The target is large ribosomal subunit protein uL18 from Campylobacter hominis.

Target sequence: MTANTLKRKISLRIKRKRKIRANISGSAVCPRISIFKSNRTIYAQAIDDTNSKTLCASSGTALKIKANKDGAAILAKDFAEKLKAAKISEAIFDRNGYLYHGVVAAFADALRKNGIKL

Starting minibinder: HPPSPKERMKRMLQRIIQPITRRMEVVQEEMETEEGGGRLERLEDEMDKLMAIMDTLMKMIQA

Predicted starting complex, target first:
């Protein structure tokens, strides 16, 4: 793959991410769920974009989980409990334009299994 | 009705959280486009630090 072709692929990926972000807006009653991942851990938060507030968050470091599918399920259970305590049962899942695959998919599936409508 | 002292503190913390969330989104994007090496390791370290800061701030809000 040439350098120009790689540069174009990266640019198109970034453009798609920005387009998706422009079409997703969370509210207090139906917040935007964003997941963040490193090689070591994962972190999730529910964002009310209309009021610029983070309503709930769960930390993989605090739960002592790894950034894998099993860890994602544990994070999702903790996160779902916090959402329910805040009277939130529905949310918009923000994949940040990347594949619904692996750890991200496991997190979303586990949220649904714990009663959050995505 | 005026906000309580706790509500004012939570608003101030949310103003600190918002730019950190934006930085996490940028770092995530850069990590996903980076193919490895020293820069990827530095991005991963930064993400871990941002997650730790966010965990601390959210504990203050959720407490």
């Amino acid at each position: 793959m040439t350098a120009n072709t790689l540069k174009r692929k990266i640019s198109l990926r970034i453009k798609r991410k920005r387009k998706i972000r422009a079409n997703i807006s969370g509210s207090a009653v139906c917040p935007r769920i964003s997941i963040f991942k490193s090689n070591r851990t994962i972190y999730a938060q529910a964002i009310d974009d209309t009021n610029s507030k983070t309503l709930c968050a769960s930390s993989g470091t605090a739960l002592k989980i790894k950034a894998n599918k099993d860890g994602a399920a544990i994070l999702a259970k903790d996160f779902a409990e916090k959402l329910k305590a805040a009277k939130i049962s529905e949310a918009i899942f923000d994949r940040n334009g990347y594949l619904y695959h692996g750890v991200v998919a496991a997190f979303a599936d586990a949220l649904r299994k714990n009663g959050i409508k995505l | 009705h005026p906000p309580s002292p706790k509500e004012r503190m939570k608003r101030m913390l949310q103003r600190i959280i918002q730019p950190i969330t934006r930085r996490m989104e940028v770092v995530q994007e850069e990590m996903e486009t980076e193919e490895g090496g020293g820069r990827l390791e530095r991005l991963e370290d930064e993400m871990d630090k941002l997650m730790a800061i966010m965990d601390t701030l959210m504990k203050m809000i959720q407490a």

All structures and binding effects here are computed, and would need experiments to confirm them.

The first candidate changes binder Glu32, a helix 1 residue salt-bridged to target Lys17, to Asn. Predicted affinity decreases. Asn32 rests against target Tyr98 and Leu99, which apparently does not repay the lost charge pair, and the starting design remains the incumbent.

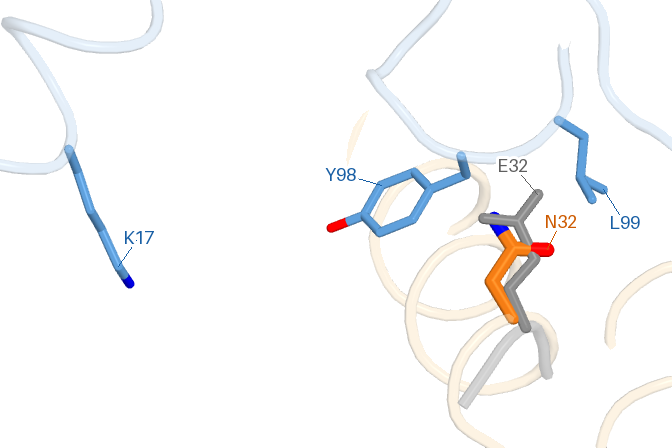
Binder Glu32 (old, gray) to Asn (new, orange), with target Lys17, Tyr98 and Leu99 in blue. Each close-up shows one of several predicted models, with close polar atoms joined by dashes; the discussion ignores those that don't recur across predictions.

Next come two helix 2 replacements, Glu44 to Phe and Met51 to Asn. Glu44 hydrogen-bonds to target Asn39, while Met51 lies against target Phe36, Lys37 and Tyr43. Predicted affinity decreases sharply. Phe44 touches the same loop without hydrogen bonding, and Asn51 keeps only Tyr43. Either the lost bonds or the lost hydrophobic packing could be responsible.

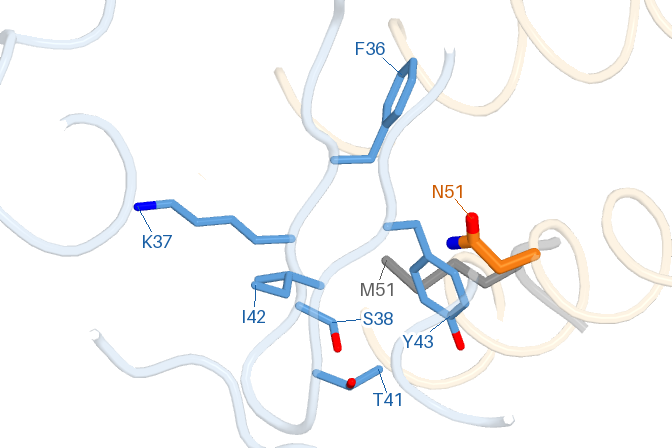
Binder Met51 to Asn, with target Phe36, Lys37 and Tyr43.

Replacing binder Glu32 with Trp again alters the partner of target Lys17. This leaves predicted affinity about the same, so the incumbent stays. The indole lies against target Asn96, Gly97 and Leu99, where its broad surface may offset the missing salt bridge.

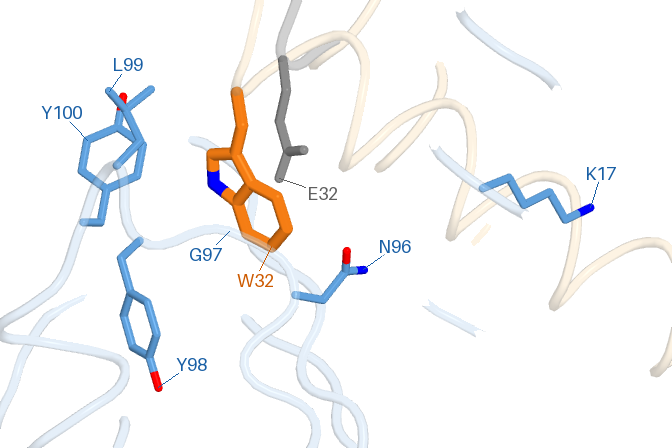
Binder Glu32 to Trp, with target Lys17, Asn96, Gly97 and Leu99.

Binder Met24, which contacts target Phe36 and Tyr43 from helix 1, becomes Leu. Predicted affinity is essentially unchanged, and Met is retained. Leu24 reaches only Phe36, suggesting that the contact with Tyr43 is dispensable at this position.

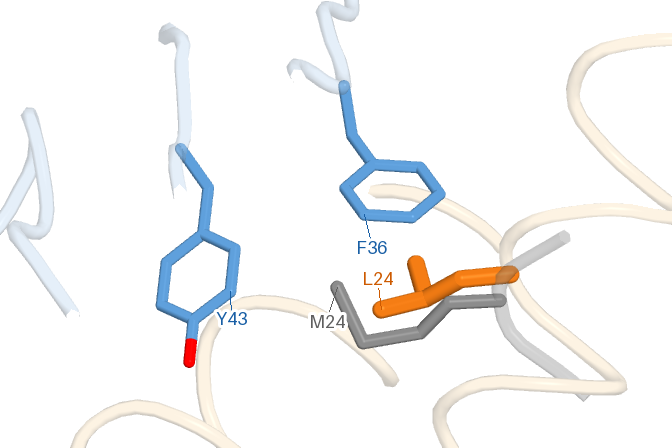
Binder Met24 to Leu, with target Phe36 and Tyr43.

Glu25 to Arg reverses the charge of a binder residue that pairs with target Arg32 and touches Phe36. There is no appreciable change in predicted affinity, and the incumbent stands. Arg25 sits near the like-charged Arg32 but forms a salt bridge with target Asp94, so this mixed patch seems to accept either charge.

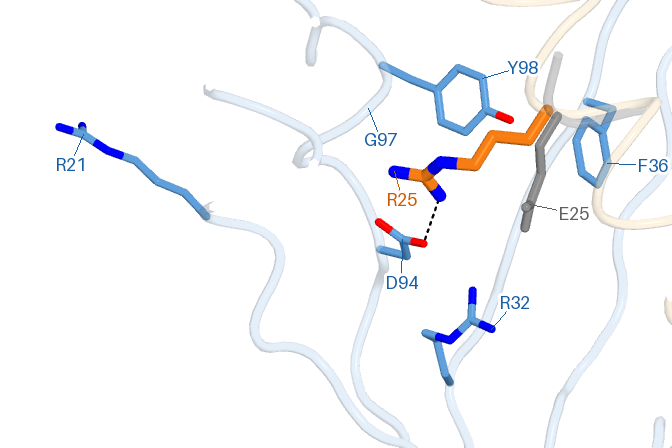
Binder Glu25 to Arg, with target Arg32, Phe36 and Asp94.

Another candidate combines Gln14 to Trp and Glu29 to Trp on helix 1. Gln14 contacts target Lys53 and bonds to the Thr54 backbone, whereas Glu29 only grazes target Lys17. The result is a large decrease in predicted affinity. Trp14 keeps the old contacts, and Trp29 gains many, including target Arg13, Arg16, Ile20 and Tyr98. However, binder Gln28 loses its hydrogen bond to the target Lys37 backbone. The added bulk may disturb the surrounding fit, though neither Trp can be singled out.

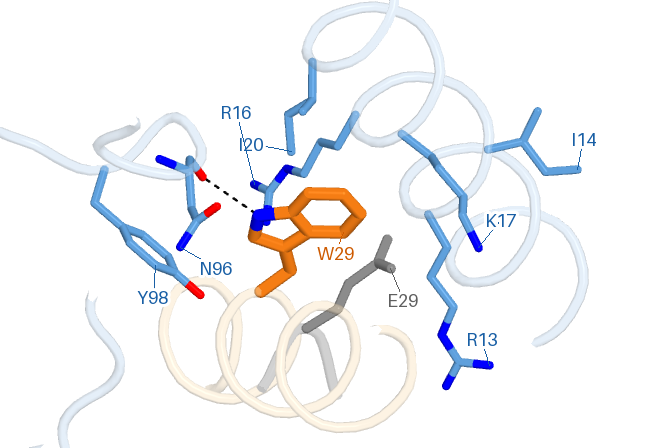
Binder Glu29 to Trp, with target Arg13, Arg16, Lys17, Ile20 and Tyr98.

Binder Glu44 to Asn alters a residue that touches target Ser38 and bonds to both the backbone and side chain of Asn39. Predicted affinity increases, making this the incumbent. Asn44 keeps the backbone bond and packing with Asn39, and binder Met51 now also reaches target Thr41. A shorter, neutral side chain that still hydrogen-bonds may let helix 2 settle better against this loop.

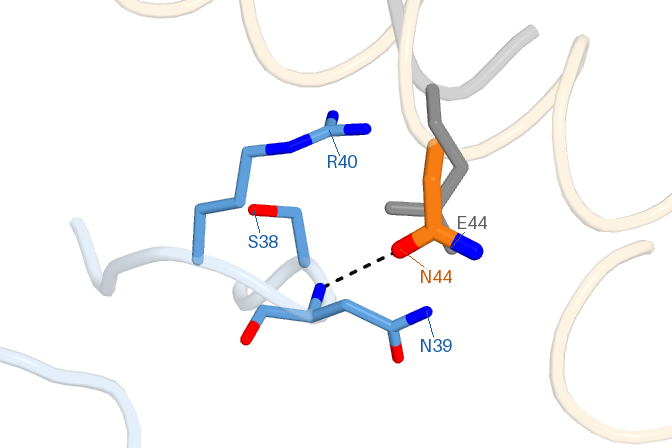
Binder Glu44 to Asn, with target Ser38, Asn39 and Arg40.

With Asn44 in place, binder Met58, which spans target Thr54, Cys56 and Ala57 from helix 2, becomes Ile. Predicted affinity decreases, so Met stays. Ile58 contacts only Ala57, probably because a shorter, branched side chain cannot stretch along the strand.

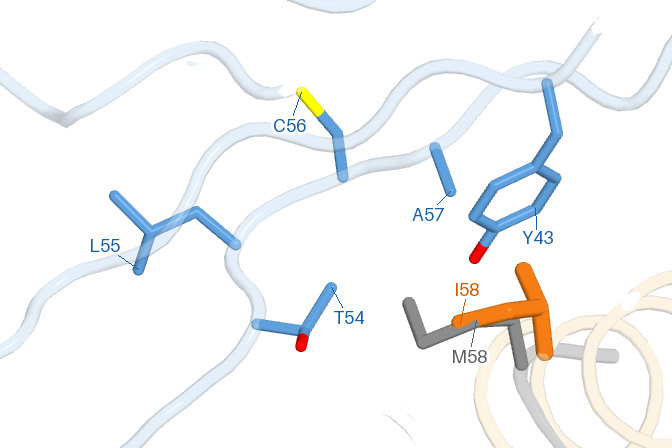
Binder Met58 to Ile, with target Thr54, Cys56 and Ala57.

The next candidate pairs Asn44 to Gln with Met51 to Phe. In the incumbent, Asn44 bonds to target Asn39, and Met51 nestles among target Phe36, Lys37, Thr41, Ile42 and Tyr43. Together the replacements decrease predicted affinity. Both new residues keep those partners, but binder Met47 leaves Phe36 and binder Glu25 loses its salt bridge to target Arg32. The larger side chains may be nudging their neighbors out of place.

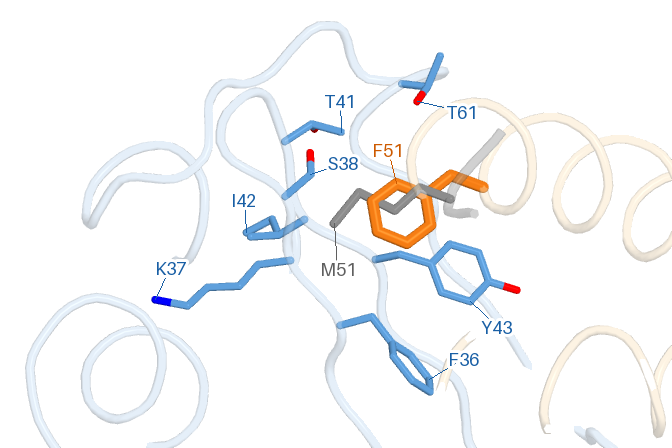
Binder Met51 to Phe, with target Phe36, Lys37, Thr41, Ile42 and Tyr43.

Gln14 to Ser and Asn44 to Tyr change binder residues that bond to the target backbone at Thr54 and Asn39, respectively. Predicted affinity decreases steeply. Ser14 preserves its contacts, while Tyr44 lies against target Ser38 and Asn39 without the hydrogen bond. The resemblance to Phe44 suggests that aromatic rings suit this loop poorly, although neither is tested alone.

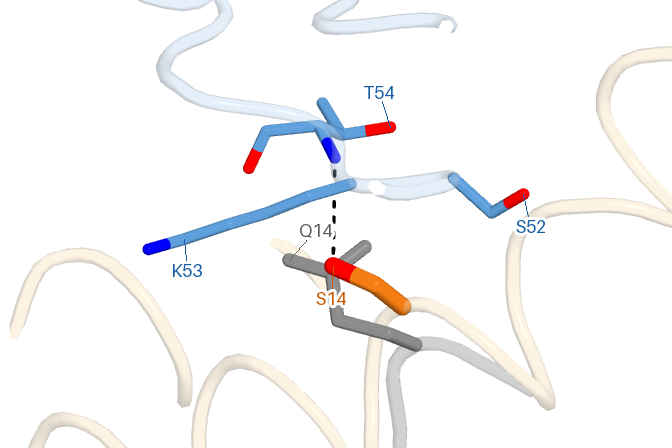
Binder Gln14 to Ser, with target Ser52, Lys53 and Thr54.

Binder Glu32 to Asn is now tried on the Asn44 incumbent, where Glu32 merely brushes target Tyr98 and Leu99. Here predicted affinity increases, and the replacement is carried forward. Asn32 settles against Leu99. The likely difference from the first candidate is that Glu32 has no salt bridge to give up in this background.

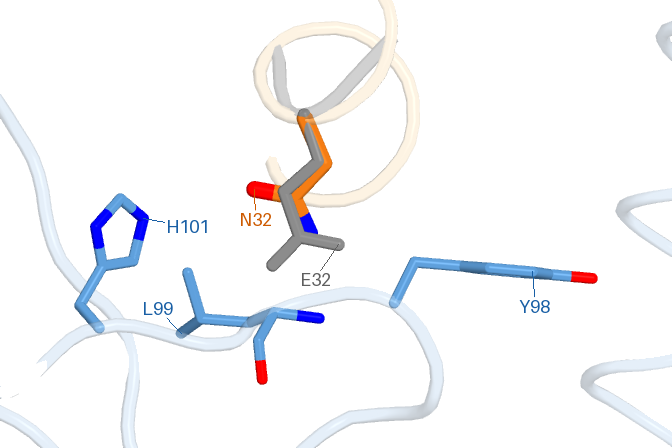
Binder Glu32 to Asn, with target Tyr98, Leu99 and His101.

On helix 1, Gln18 to Arg is combined with Glu25 to Arg. Gln18 touches target Ser52, and Glu25 contacts target Arg32 and Phe36. Predicted affinity holds roughly steady, and neither is kept. Arg18 stays on Ser52, while Arg25 pairs with target Asp94 and bonds to Asn96, perhaps balancing repulsion from target Arg21 and Arg32.

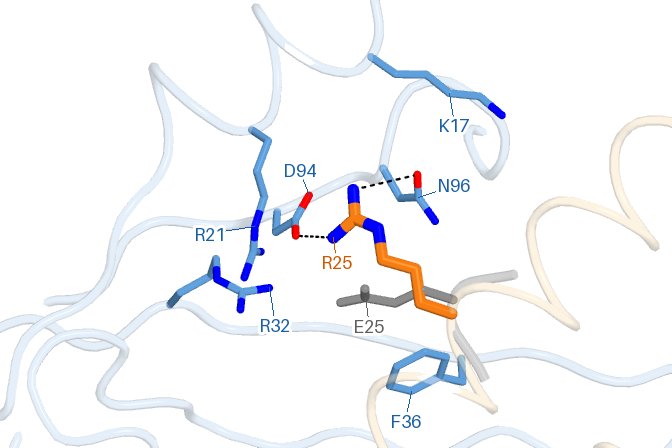
Binder Glu25 to Arg, with target Arg21, Arg32, Asp94 and Asn96.

Ile17 to Gln and Glu29 to Asp involve two lightly engaged helix 1 residues: Ile17 skims target Thr54, and Glu29 has no consistent partner. Predicted affinity decreases greatly. Gln17 bonds to the Thr54 backbone and Asp29 pairs with target Lys17, but the binder shifts. Its Gln14 loses target Lys53 and Thr54, and its Thr21 loses a hydrogen bond to target Gln45. The new polar contacts seem to come at the expense of established ones.

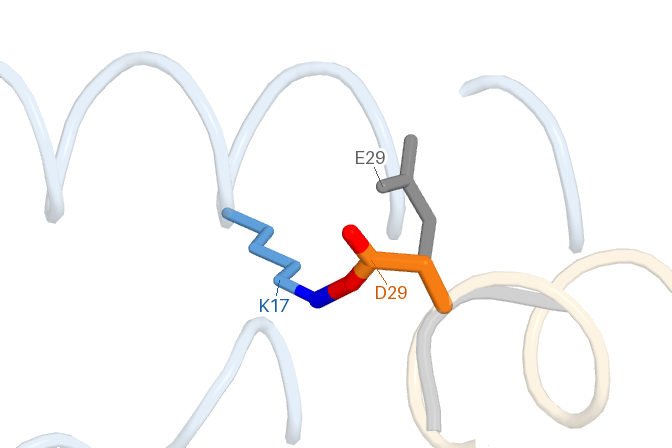
Binder Glu29 to Asp, with target Lys17 and the old binder overlaid on the new pose.

Binder Gln18, next to target Ser52, is then changed to Arg alone. With predicted affinity about level, the incumbent is retained. Arg18 still touches Ser52, so the added charge appears to offer little.

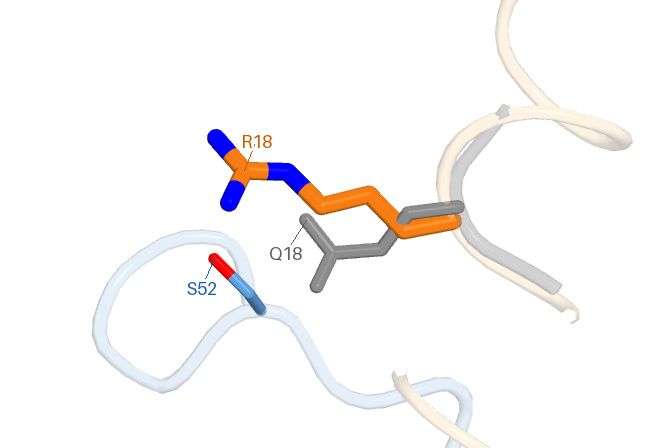
Binder Gln18 to Arg, with target Ser52.

Glu29 to Arg and Met54 to Ala place one replacement on each helix. Glu29 lacks a steady contact, while Met54 leans on target Tyr43. Predicted affinity increases, and both are kept. Arg29 only grazes target Asn96 and Gly97, Ala54 still meets Tyr43, and binder Gln18 gains hydrogen bonds to target Thr54 and the Ser52 backbone. The replaced residues' own contacts do not explain the gain. The binder may sit better overall, but neither replacement can take the credit alone.

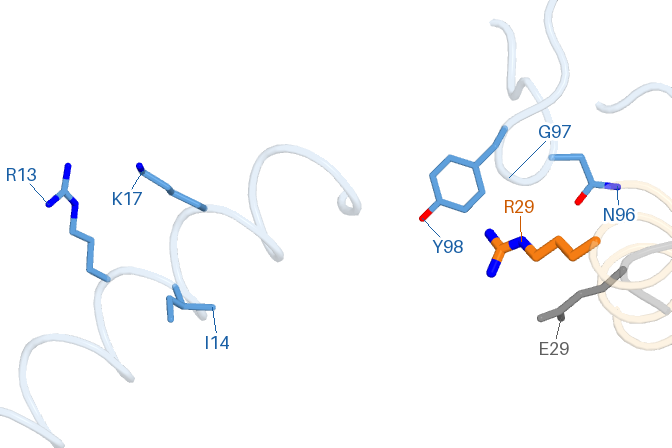
Binder Glu29 to Arg, with target Lys17, Asn96 and Gly97.

This last candidate is the best overall. It carries Arg29, Asn32, Asn44 and Ala54, with a confidently modelled interface and a large increase in predicted affinity over the start.

Final sequence: HPPSPKERMKRMLQRIIQPITRRMEVVQREMNTEEGGGRLERLNDEMDKLMAIADTLMKMIQA

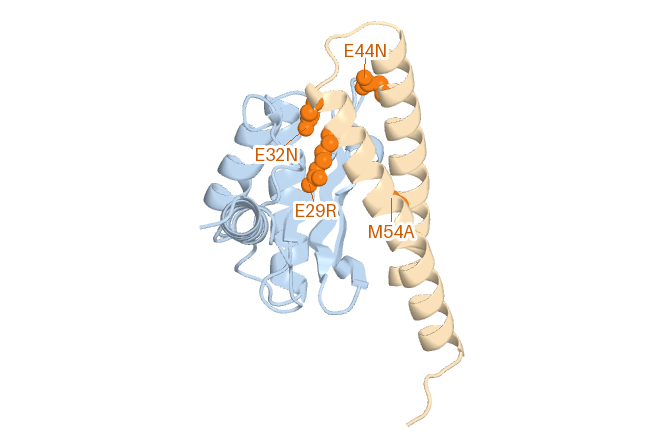
The final complex, with the target pale blue, the binder pale orange and side chains that differ from the start as orange spheres.

For this target, the predictions favor flexible hydrophobic side chains over the exposed strands: binder Met24, Met47 and Met51 around target Phe36, and binder Met58 along target Thr54 to Ala57. Leu is tolerated at binder position 24, as is Ala at 54 alongside Arg29.

Around that core they favor polar groups, particularly amides that reach the target backbone, as binder Gln14, Gln18, Gln28, Asn32 and Asn44 do. Asn32 helps only in the background where it costs no salt bridge. Binder Thr21 bonds to target Gln45, and binder Asp45 and Asp48 pair with target Arg40, though these three are never varied. Binder position 25 accepts Glu or Arg.

The predictions disfavor Ile at binder position 58. Less certainly, since they come in pairs, they also disfavor aromatics at 44, Asn or Phe at 51, Trp at 14 and 29, and Gln17 with Asp29. Extra contacts tend not to raise predicted affinity when they displace existing ones.